# Designing a minibinder for a RelE/ParE family toxin

The target was a bacterial toxin of the RelE/ParE family, from a type II toxin-antitoxin system.

Target sequence: MEVLWSARASEDIERIYWRIRASNPVAAREVVQTLYDGCSALREFPNRGRVGRMKGRRELVFPSLPYIVVYQFKEHAVEISRIYHGAQDWP

Starting binder: MDEEDEEDEEEAQIRVDAILAYSIIEAAKAKGNEDDVDSVGKELVKKVGDDDADRFPKFVKLVMKYSKDGKIDEDQLEKYIKMVKEAMYKR

The two are predicted to dock like this:
């Protein structure tokens, strides 16, 4: 199954990178790598994330990071829709 | 509302790949280990797939060239994404 990124998800990870890179480039790389690898693993394990708030959407959660990846199924692909900071504050 | 064209999907993938590549380069610079950049770039090519293998090494080399003497900021990233899109669409 392919993994595709929405425009908004790509902007989300960019914003996360700039925010952390300003003070800690090593940590910024580790965060970006972790998010990228987690999303890429959905190729093999598309149901790994939990069922999300809305029908047809799932959420990939990371034990060491305060980010949630929201994704959804398309015909033959998984689309990364958004990356939010903190489960409590995202709309 | 109107963000689902084909160019936006390709731009999103380019942005994610660029952010990962930049994060690797900046972390290597922070550790004083710039020789590590090429080996990690090869790992990135494997993660994005064989069909992109020729494109992505050129992309990593361009990122290395422009980031060698200074920090990359948001304006430079946008310029760079535009350059890569134009190179990919040139036929």
């Amino acid at each position: 199954m392919e993994v595709l990124w929405s425009a908004r998800a790509s902007e989300d990870i960019e914003r996360i990178y700039w925010r952390i890179r300003a003070s800690n480039p090593v940590a910024a790389r580790e965060v970006v790598q972790t998010l990228y690898d987690g999303c890429s693993a959905l190729r093999e394990f598309p149901n790994r994330g939990r069922v999300g708030r809305m029908k047809g959407r799932r959420e990939l959660v990371f034990p060491s990071l305060p980010y949630i990846v929201v994704y959804q199924f398309k015909e033959h692909a998984v689309e990364i829709s958004r990356i939010y900071h903190g489960a409590q504050d995202w709309p | 509302m109107d963000e689902e064209d084909e160019e936006d999907e390709e731009e999103a993938q380019i942005r994610v790949d660029a952010i990962l590549a930049y994060s690797i380069i900046e972390a290597a610079k922070a550790k004083g280990n710039e020789d590590d950049v090429d080996s990690v770039g090869k790992e990135l090519v494997k993660k994005v797939g064989d069909d992109d293998a020729d494109r992505f090494p050129k992309f990593v080399k361009l990122v290395m060239k422009y980031s060698k003497d200074g920090k990359i900021d948001e304006d430079q990233l946008e310029k760079y994404i535009k350059m890569v899109k134009e190179a990919m669409y040139k036929r």

All structures and binding changes here are computed predictions, not laboratory observations.

## Y to E at position 22, A to I at position 27

In the binder's first helix, Y22 grazed the target's Y17, while A27 lay against the target's V26 and R29. The predicted outcome of these substitutions was a loss in binding, so the starting design stayed.

E22 met the target's Y17 and W18 and formed a salt bridge with R21, and I27 reached P25. However, the binder's D17 lost its hydrogen bond to Y36, and its I19 left V32. The local gains may have cost the helix its fit elsewhere.

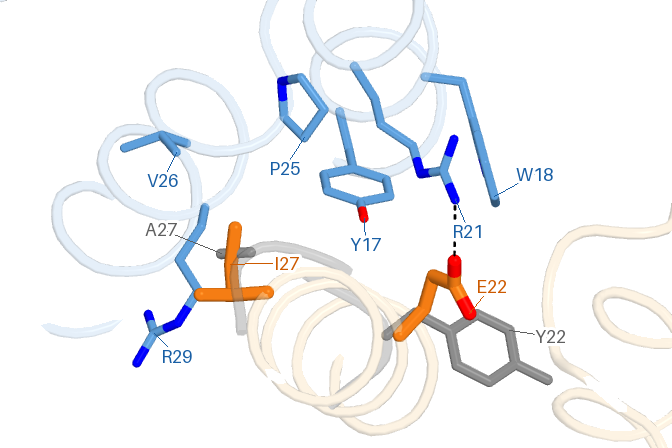
Y to E at 22 and A to I at 27 near target Y17, R21 and R29, with old side chains gray, new ones orange and target residues blue. In every panel, a dashed line is a polar contact in that particular model; a bond that most other predictions lack is treated as absent in the text.

## V to E at position 16, L to F at position 77

The binder's V16 nestled among the target's W5, S10 and Y36, while L77, in the fourth helix, made no lasting contact. This design was predicted to bind far more loosely and was dropped.

It could not be placed reliably on the target. Burying a charge between aromatic rings is a plausible cause, though F77 may have contributed.

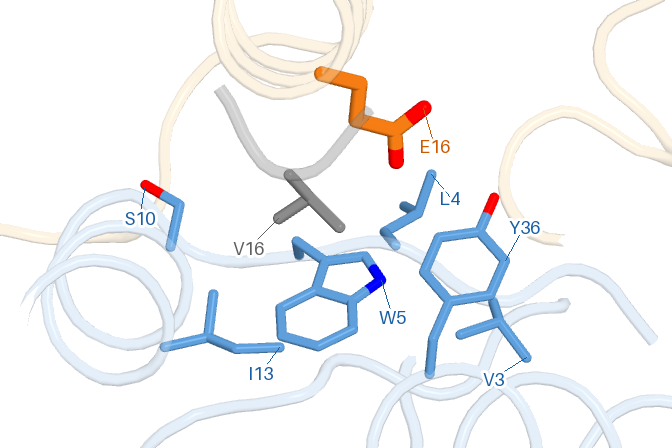
V to E at 16, laid onto the earlier pose, near target W5, S10 and Y36.

## V to A at positions 16 and 37, S to A at position 23

Alongside V16, this design changed the binder's S23, which rested on the target's Y17 and R29, and V37, away from the interface in the second helix. On this prediction, binding would be about the same, and the starting design was kept.

A16 held only the target's W5, while A23 added V32 to serine's contacts. Small nonpolar side chains seemed tolerable here, though a loss and a gain may have cancelled.

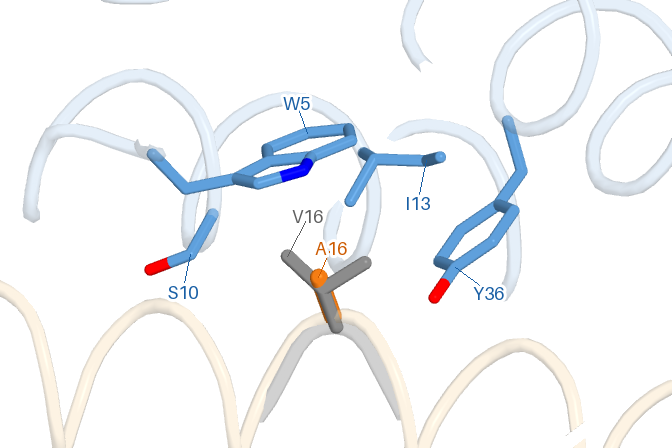
V to A at 16 near target W5, S10 and Y36.

## I to F at position 19, V to A at position 48, E to V at position 78

The binder's I19 fitted against the target's E14, Y17 and V32. Its loop residue V48 brushed Y36, and E78 had no regular partner. Against the starting design, predicted binding was far weaker, and nothing was retained.

No dependable pose emerged. A rigid ring may not fit the space isoleucine filled, but the other substitutions could also be responsible.

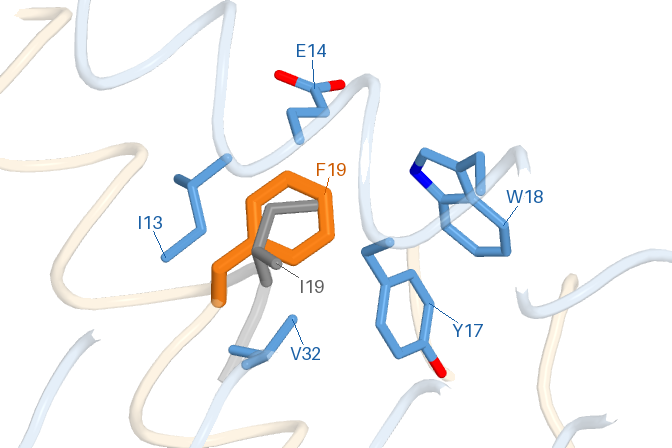
I to F at 19 near target E14, Y17 and V32.

## E to Y at position 9, Y to F at position 22

The binder's E9 sat near the like-charged E79 of the target, and Y22 only skimmed the target's Y17. Our model suggested that this pair enhanced recognition, making it the best design so far.

Y9 lay across the target's L4, W5, S6 and E79 and hydrogen-bonded to E79, while F22 made a backbone hydrogen bond to Y17. Replacing repulsion with an aromatic surface probably helped, although neither substitution was tested alone. The gain came despite the binder's E26 losing its salt bridge to R21.

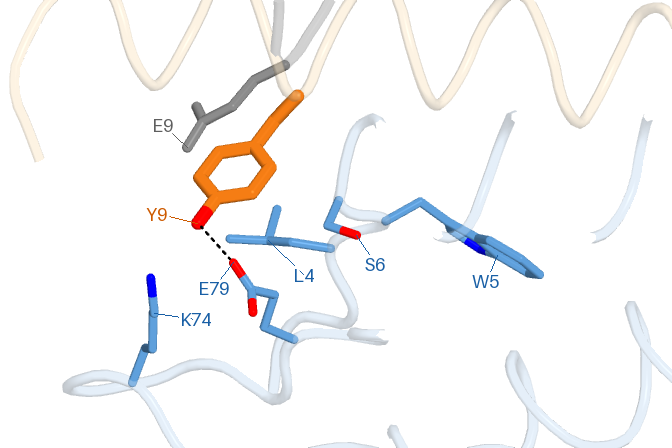
E to Y at 9 near target L4, W5, S6 and E79.

## L to Y at position 20, E to P at position 74

The binder's L20 contacted the target's V32, Q33 and Y36. Its E74, in the fourth helix, touched W18 but sat near the negative E14. The computed outcome was essentially no change, so neither substitution was kept.

Y20 retained the target's Q33 and Y36 but missed V32, while P74 kept W18 without the repulsion. Those effects may have balanced.

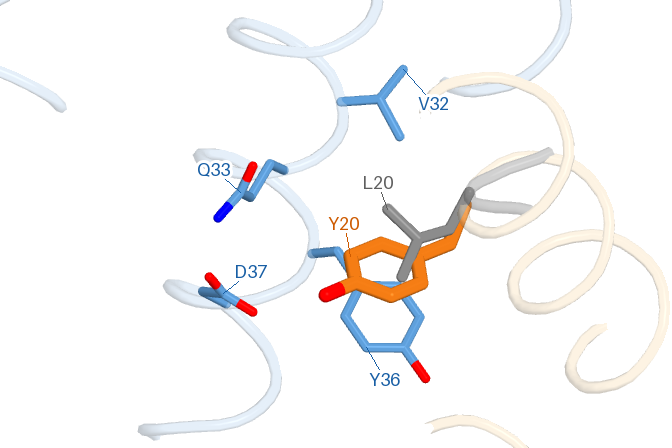
L to Y at 20 near target V32, Q33 and Y36.

## Q to M at position 13, E to R at position 26, E to N at position 74

The binder's Q13 lightly touched the target's V3, W5 and Y36, and E26 skirted Y17, R21 and P25. E74 still lay by W18 and E14. This design was predicted to bind far more loosely than the best design so far and was discarded.

M13 settled against the target's Y36 and N74 hydrogen-bonded to W18, but R26 brought a positive charge next to R21. That repulsion was the most visible likely cause.

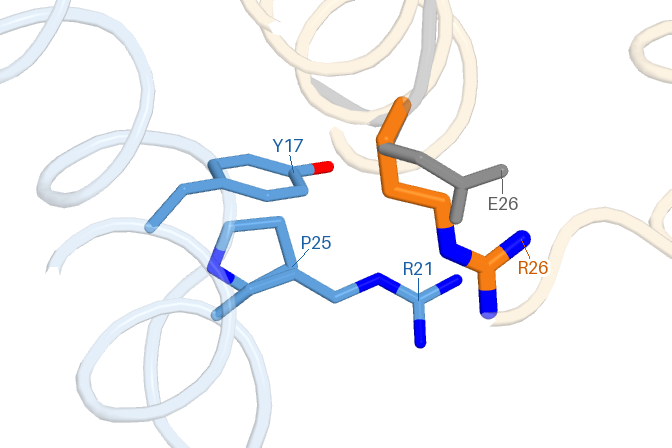
E to R at 26 near target Y17, R21 and P25.

## E to M at position 26, I to P at position 72

The binder's E26 was only loosely engaged, whereas its loop residue I72 leaned on the target's W18 and made a backbone hydrogen bond to R21. On this prediction, the substitutions would weaken binding, and they were left behind.

M26 gained nothing, and P72 drew back from both partners. Proline restricts backbone shape, which may have disturbed the loop.

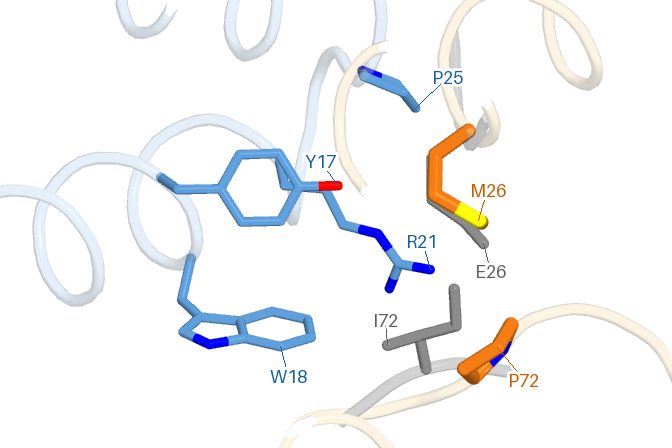
E to M at 26 and I to P at 72 near target Y17, W18, R21 and P25.

## Y to F at position 9, E to Q at position 26, E to Y at position 78

The binder's Y9 covered the target's L4, W5 and S6 and hydrogen-bonded to E79. E26 hovered near R21, and E78 now lay close to the like-charged E14. Predicted binding was stronger than for the best design so far, and all three substitutions were carried forward.

F9 covered the same surface without the hydrogen bond, suggesting that the ring was what mattered. Q26 lay against the target's R21 and hydrogen-bonded to it, while Y78 removed a repulsion without making a lasting contact. Elsewhere, the binder's R15 gained a hydrogen bond to S10, and its F22 reached W18. No single substitution could be credited.

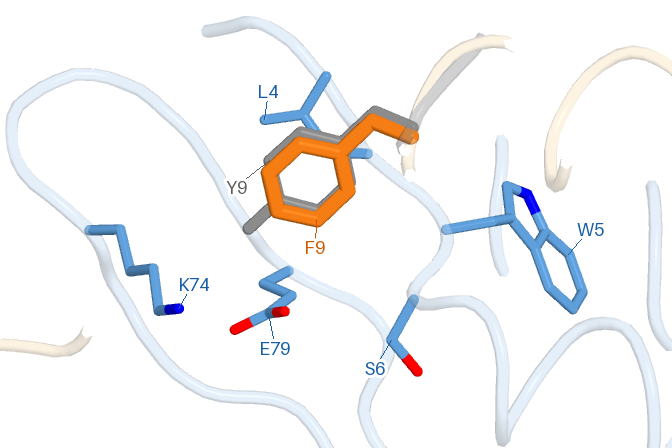
Y to F at 9 near target L4, W5, S6 and E79.

## S to A at position 23, I to P at position 72

The binder's S23 still rested on the target's Y17 and R29, while I72 no longer had a persistent contact. Our model suggested that this pair greatly hindered recognition, so it was set aside.

A23 kept serine's partners, but the binder's Q26 loosened against R21, its K47 left Q33, and its G49 lost a backbone hydrogen bond to Y36. Alanine had been tolerated earlier, so proline may have shifted the fold, though this background also differed.

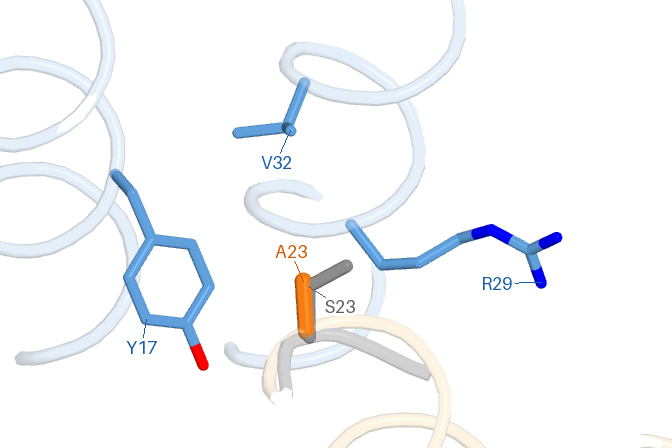
S to A at 23 near target Y17, R29 and V32.

## F to Y at position 9, S to A at position 23, Q to E at position 26

The binder's F9 covered the target's W5 region, S23 met Y17 and R29, and Q26 hydrogen-bonded to R21. The predicted outcome was a large loss, and the best design so far stood.

Y9 regained its hydrogen bond to the target's E79, and E26 formed a salt bridge with R21. Yet the binder's K47 and G49 again lost their contacts. This loss, shared with the previous design, cast suspicion on A23 in this background, but the local contacts did not explain the drop.

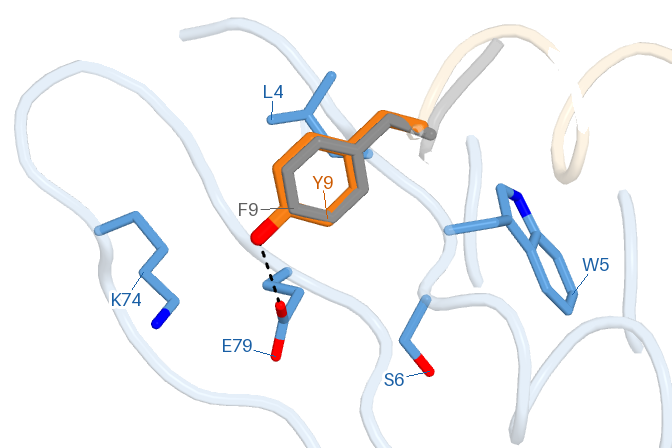
F to Y at 9 near target L4, W5, S6 and E79.

## G to P at position 70, E to Q at position 74

The binder's G70, in the third helix, just reached the target's R21, and E74 was by now off the interface. The variant was predicted to bind far more loosely and was not kept.

Neither new residue engaged the target, and the binder's Q26 and G49 lost contacts with R21 and Y36. Replacing flexible glycine with rigid proline may have distorted the backbone.

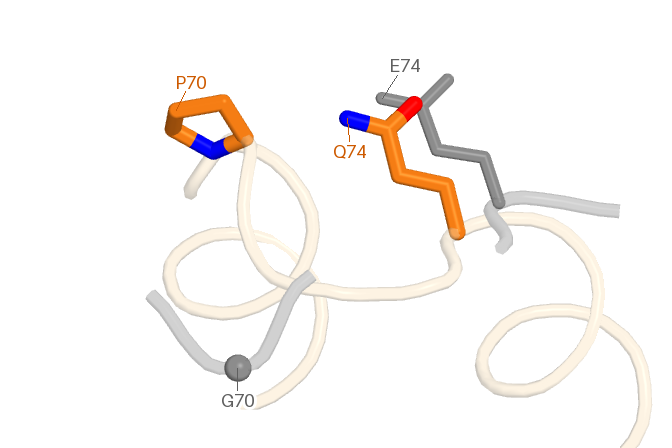
G to P at 70 and E to Q at 74, with the old binder laid onto the new pose and no target residue close enough to draw.

## R to G at position 15, V to A at position 16

The binder's R15 hydrogen-bonded to the target's S10 and formed a salt bridge with E14, while V16 sat among W5, S10 and Y36. On this prediction, binding would be far weaker, so both original residues stayed.

The model found no trustworthy pose. Since A16 had been tolerated once, G15 was the likelier cause: glycine removes the charge pairing and tends to destabilize helices.

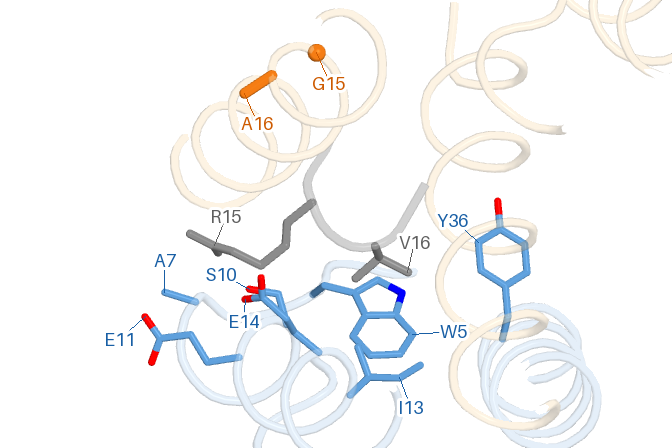
R to G at 15 and V to A at 16, laid onto the earlier pose, near target W5, S10, E14 and Y36.

## L to M at position 20, F to Q at position 22

The binder's L20 touched the target's V32, Q33 and Y36, and F22 lay against Y17 and W18. Compared with the best design so far, predicted binding was far weaker, and the pair was dropped.

M20 preserved leucine's partners, but Q22 lost the target's W18, and the binder's D17 and G49 lost their hydrogen bonds to Y36. As with E22 earlier, a polar replacement for the ring may have unsettled the helix.

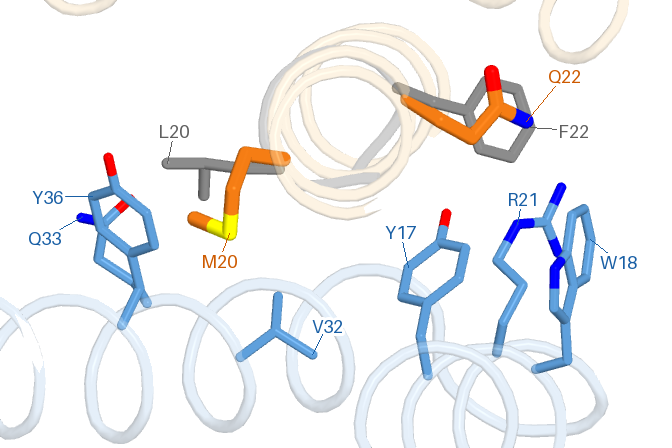
L to M at 20 and F to Q at 22 near target Y17, W18, V32 and Y36.

## M to Y at position 1, Q to L at position 26, G to I at position 49

The binder's M1 brushed the target's E75, Q26 hydrogen-bonded to R21, and the loop backbone at G49 bonded to Y36. Our model suggested that these substitutions greatly hindered recognition, and none was kept.

Y1 and I49 made no lasting contact, and L26 only grazed its neighbours. The binder's F22 also left Y17 and W18. Leucine's side chain cannot hydrogen-bond, and branched isoleucine may not suit a loop built around glycine.

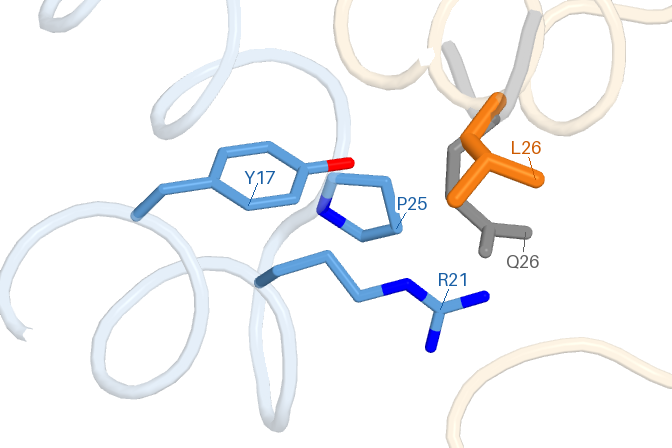
Q to L at 26 near target Y17, R21 and P25.

## V to Q at position 40, E to W at position 74

Neither the binder's V40, in the second helix, nor its E74 regularly touched the target. The predicted outcome was a large loss, leaving the best design so far unchanged.

Q40 hydrogen-bonded to the target's R29, and W74 to E14. Meanwhile, the binder's R15 lost its hydrogen bond to S10, and its E43 lost a salt bridge to R29. The newcomers may have competed with established pairings.

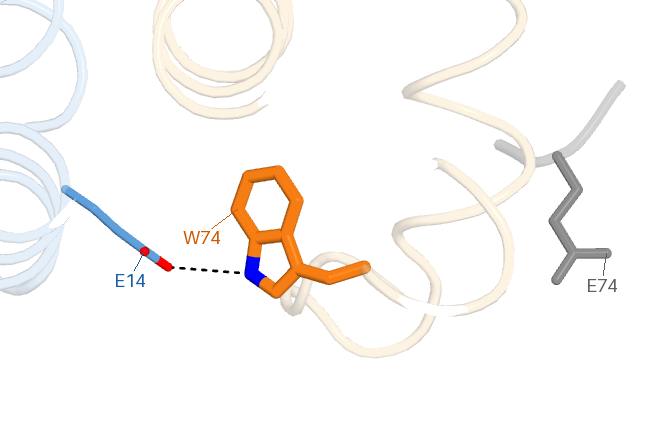
E to W at 74 near target E14, with the old binder laid onto the new pose.

## The final design

The best design overall carried E to F at position 9, Y to F at position 22, E to Q at position 26 and E to Y at position 78. It was predicted to bind far better than the start, with a confidently modelled interface.

Final binder: MDEEDEEDFEEAQIRVDAILAFSIIQAAKAKGNEDDVDSVGKELVKKVGDDDADRFPKFVKLVMKYSKDGKIDEDQLYKYIKMVKEAMYKR

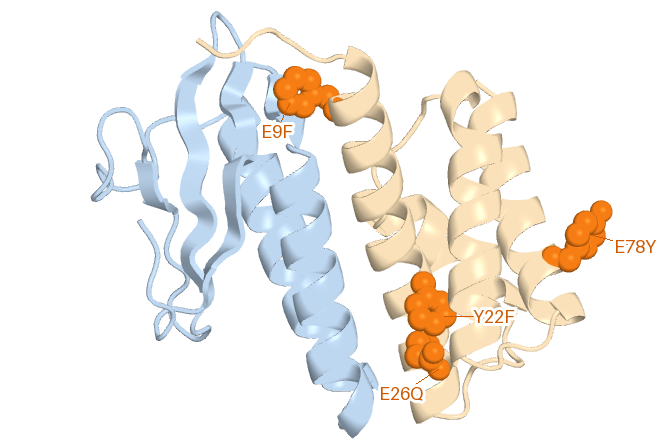
The final complex, with the target pale blue, the binder pale orange and side chains that differ from the start as orange spheres.

## What this target wants

The predictions favor a binder whose first helix carries the interface. That helix suits an aromatic ring at position 9 by the target's W5, arginine at 15 for S10 and E14, and aspartate at 17 for Y36. A small nonpolar residue fits at 16, with larger hydrophobic ones at 19 and 20 near the target's V32. Phenylalanine at 22 meets Y17 and W18, serine remains the safer choice at 23, and glutamine at 26 pairs with R21. Further support comes from the binder's E43, K47, G49 and Y66, which meet the target's R29, Q33, Y36 and E14 respectively.

The predictions argue against like charges near the target's E79, E14 or R21, a charge at binder position 16, polar residues at 22, and proline at 70 or 72. Because substitutions came in groups, these preferences remain inferences. New hydrogen bonds and salt bridges often appeared in designs predicted to bind worse, so each is best judged alongside the contacts lost elsewhere.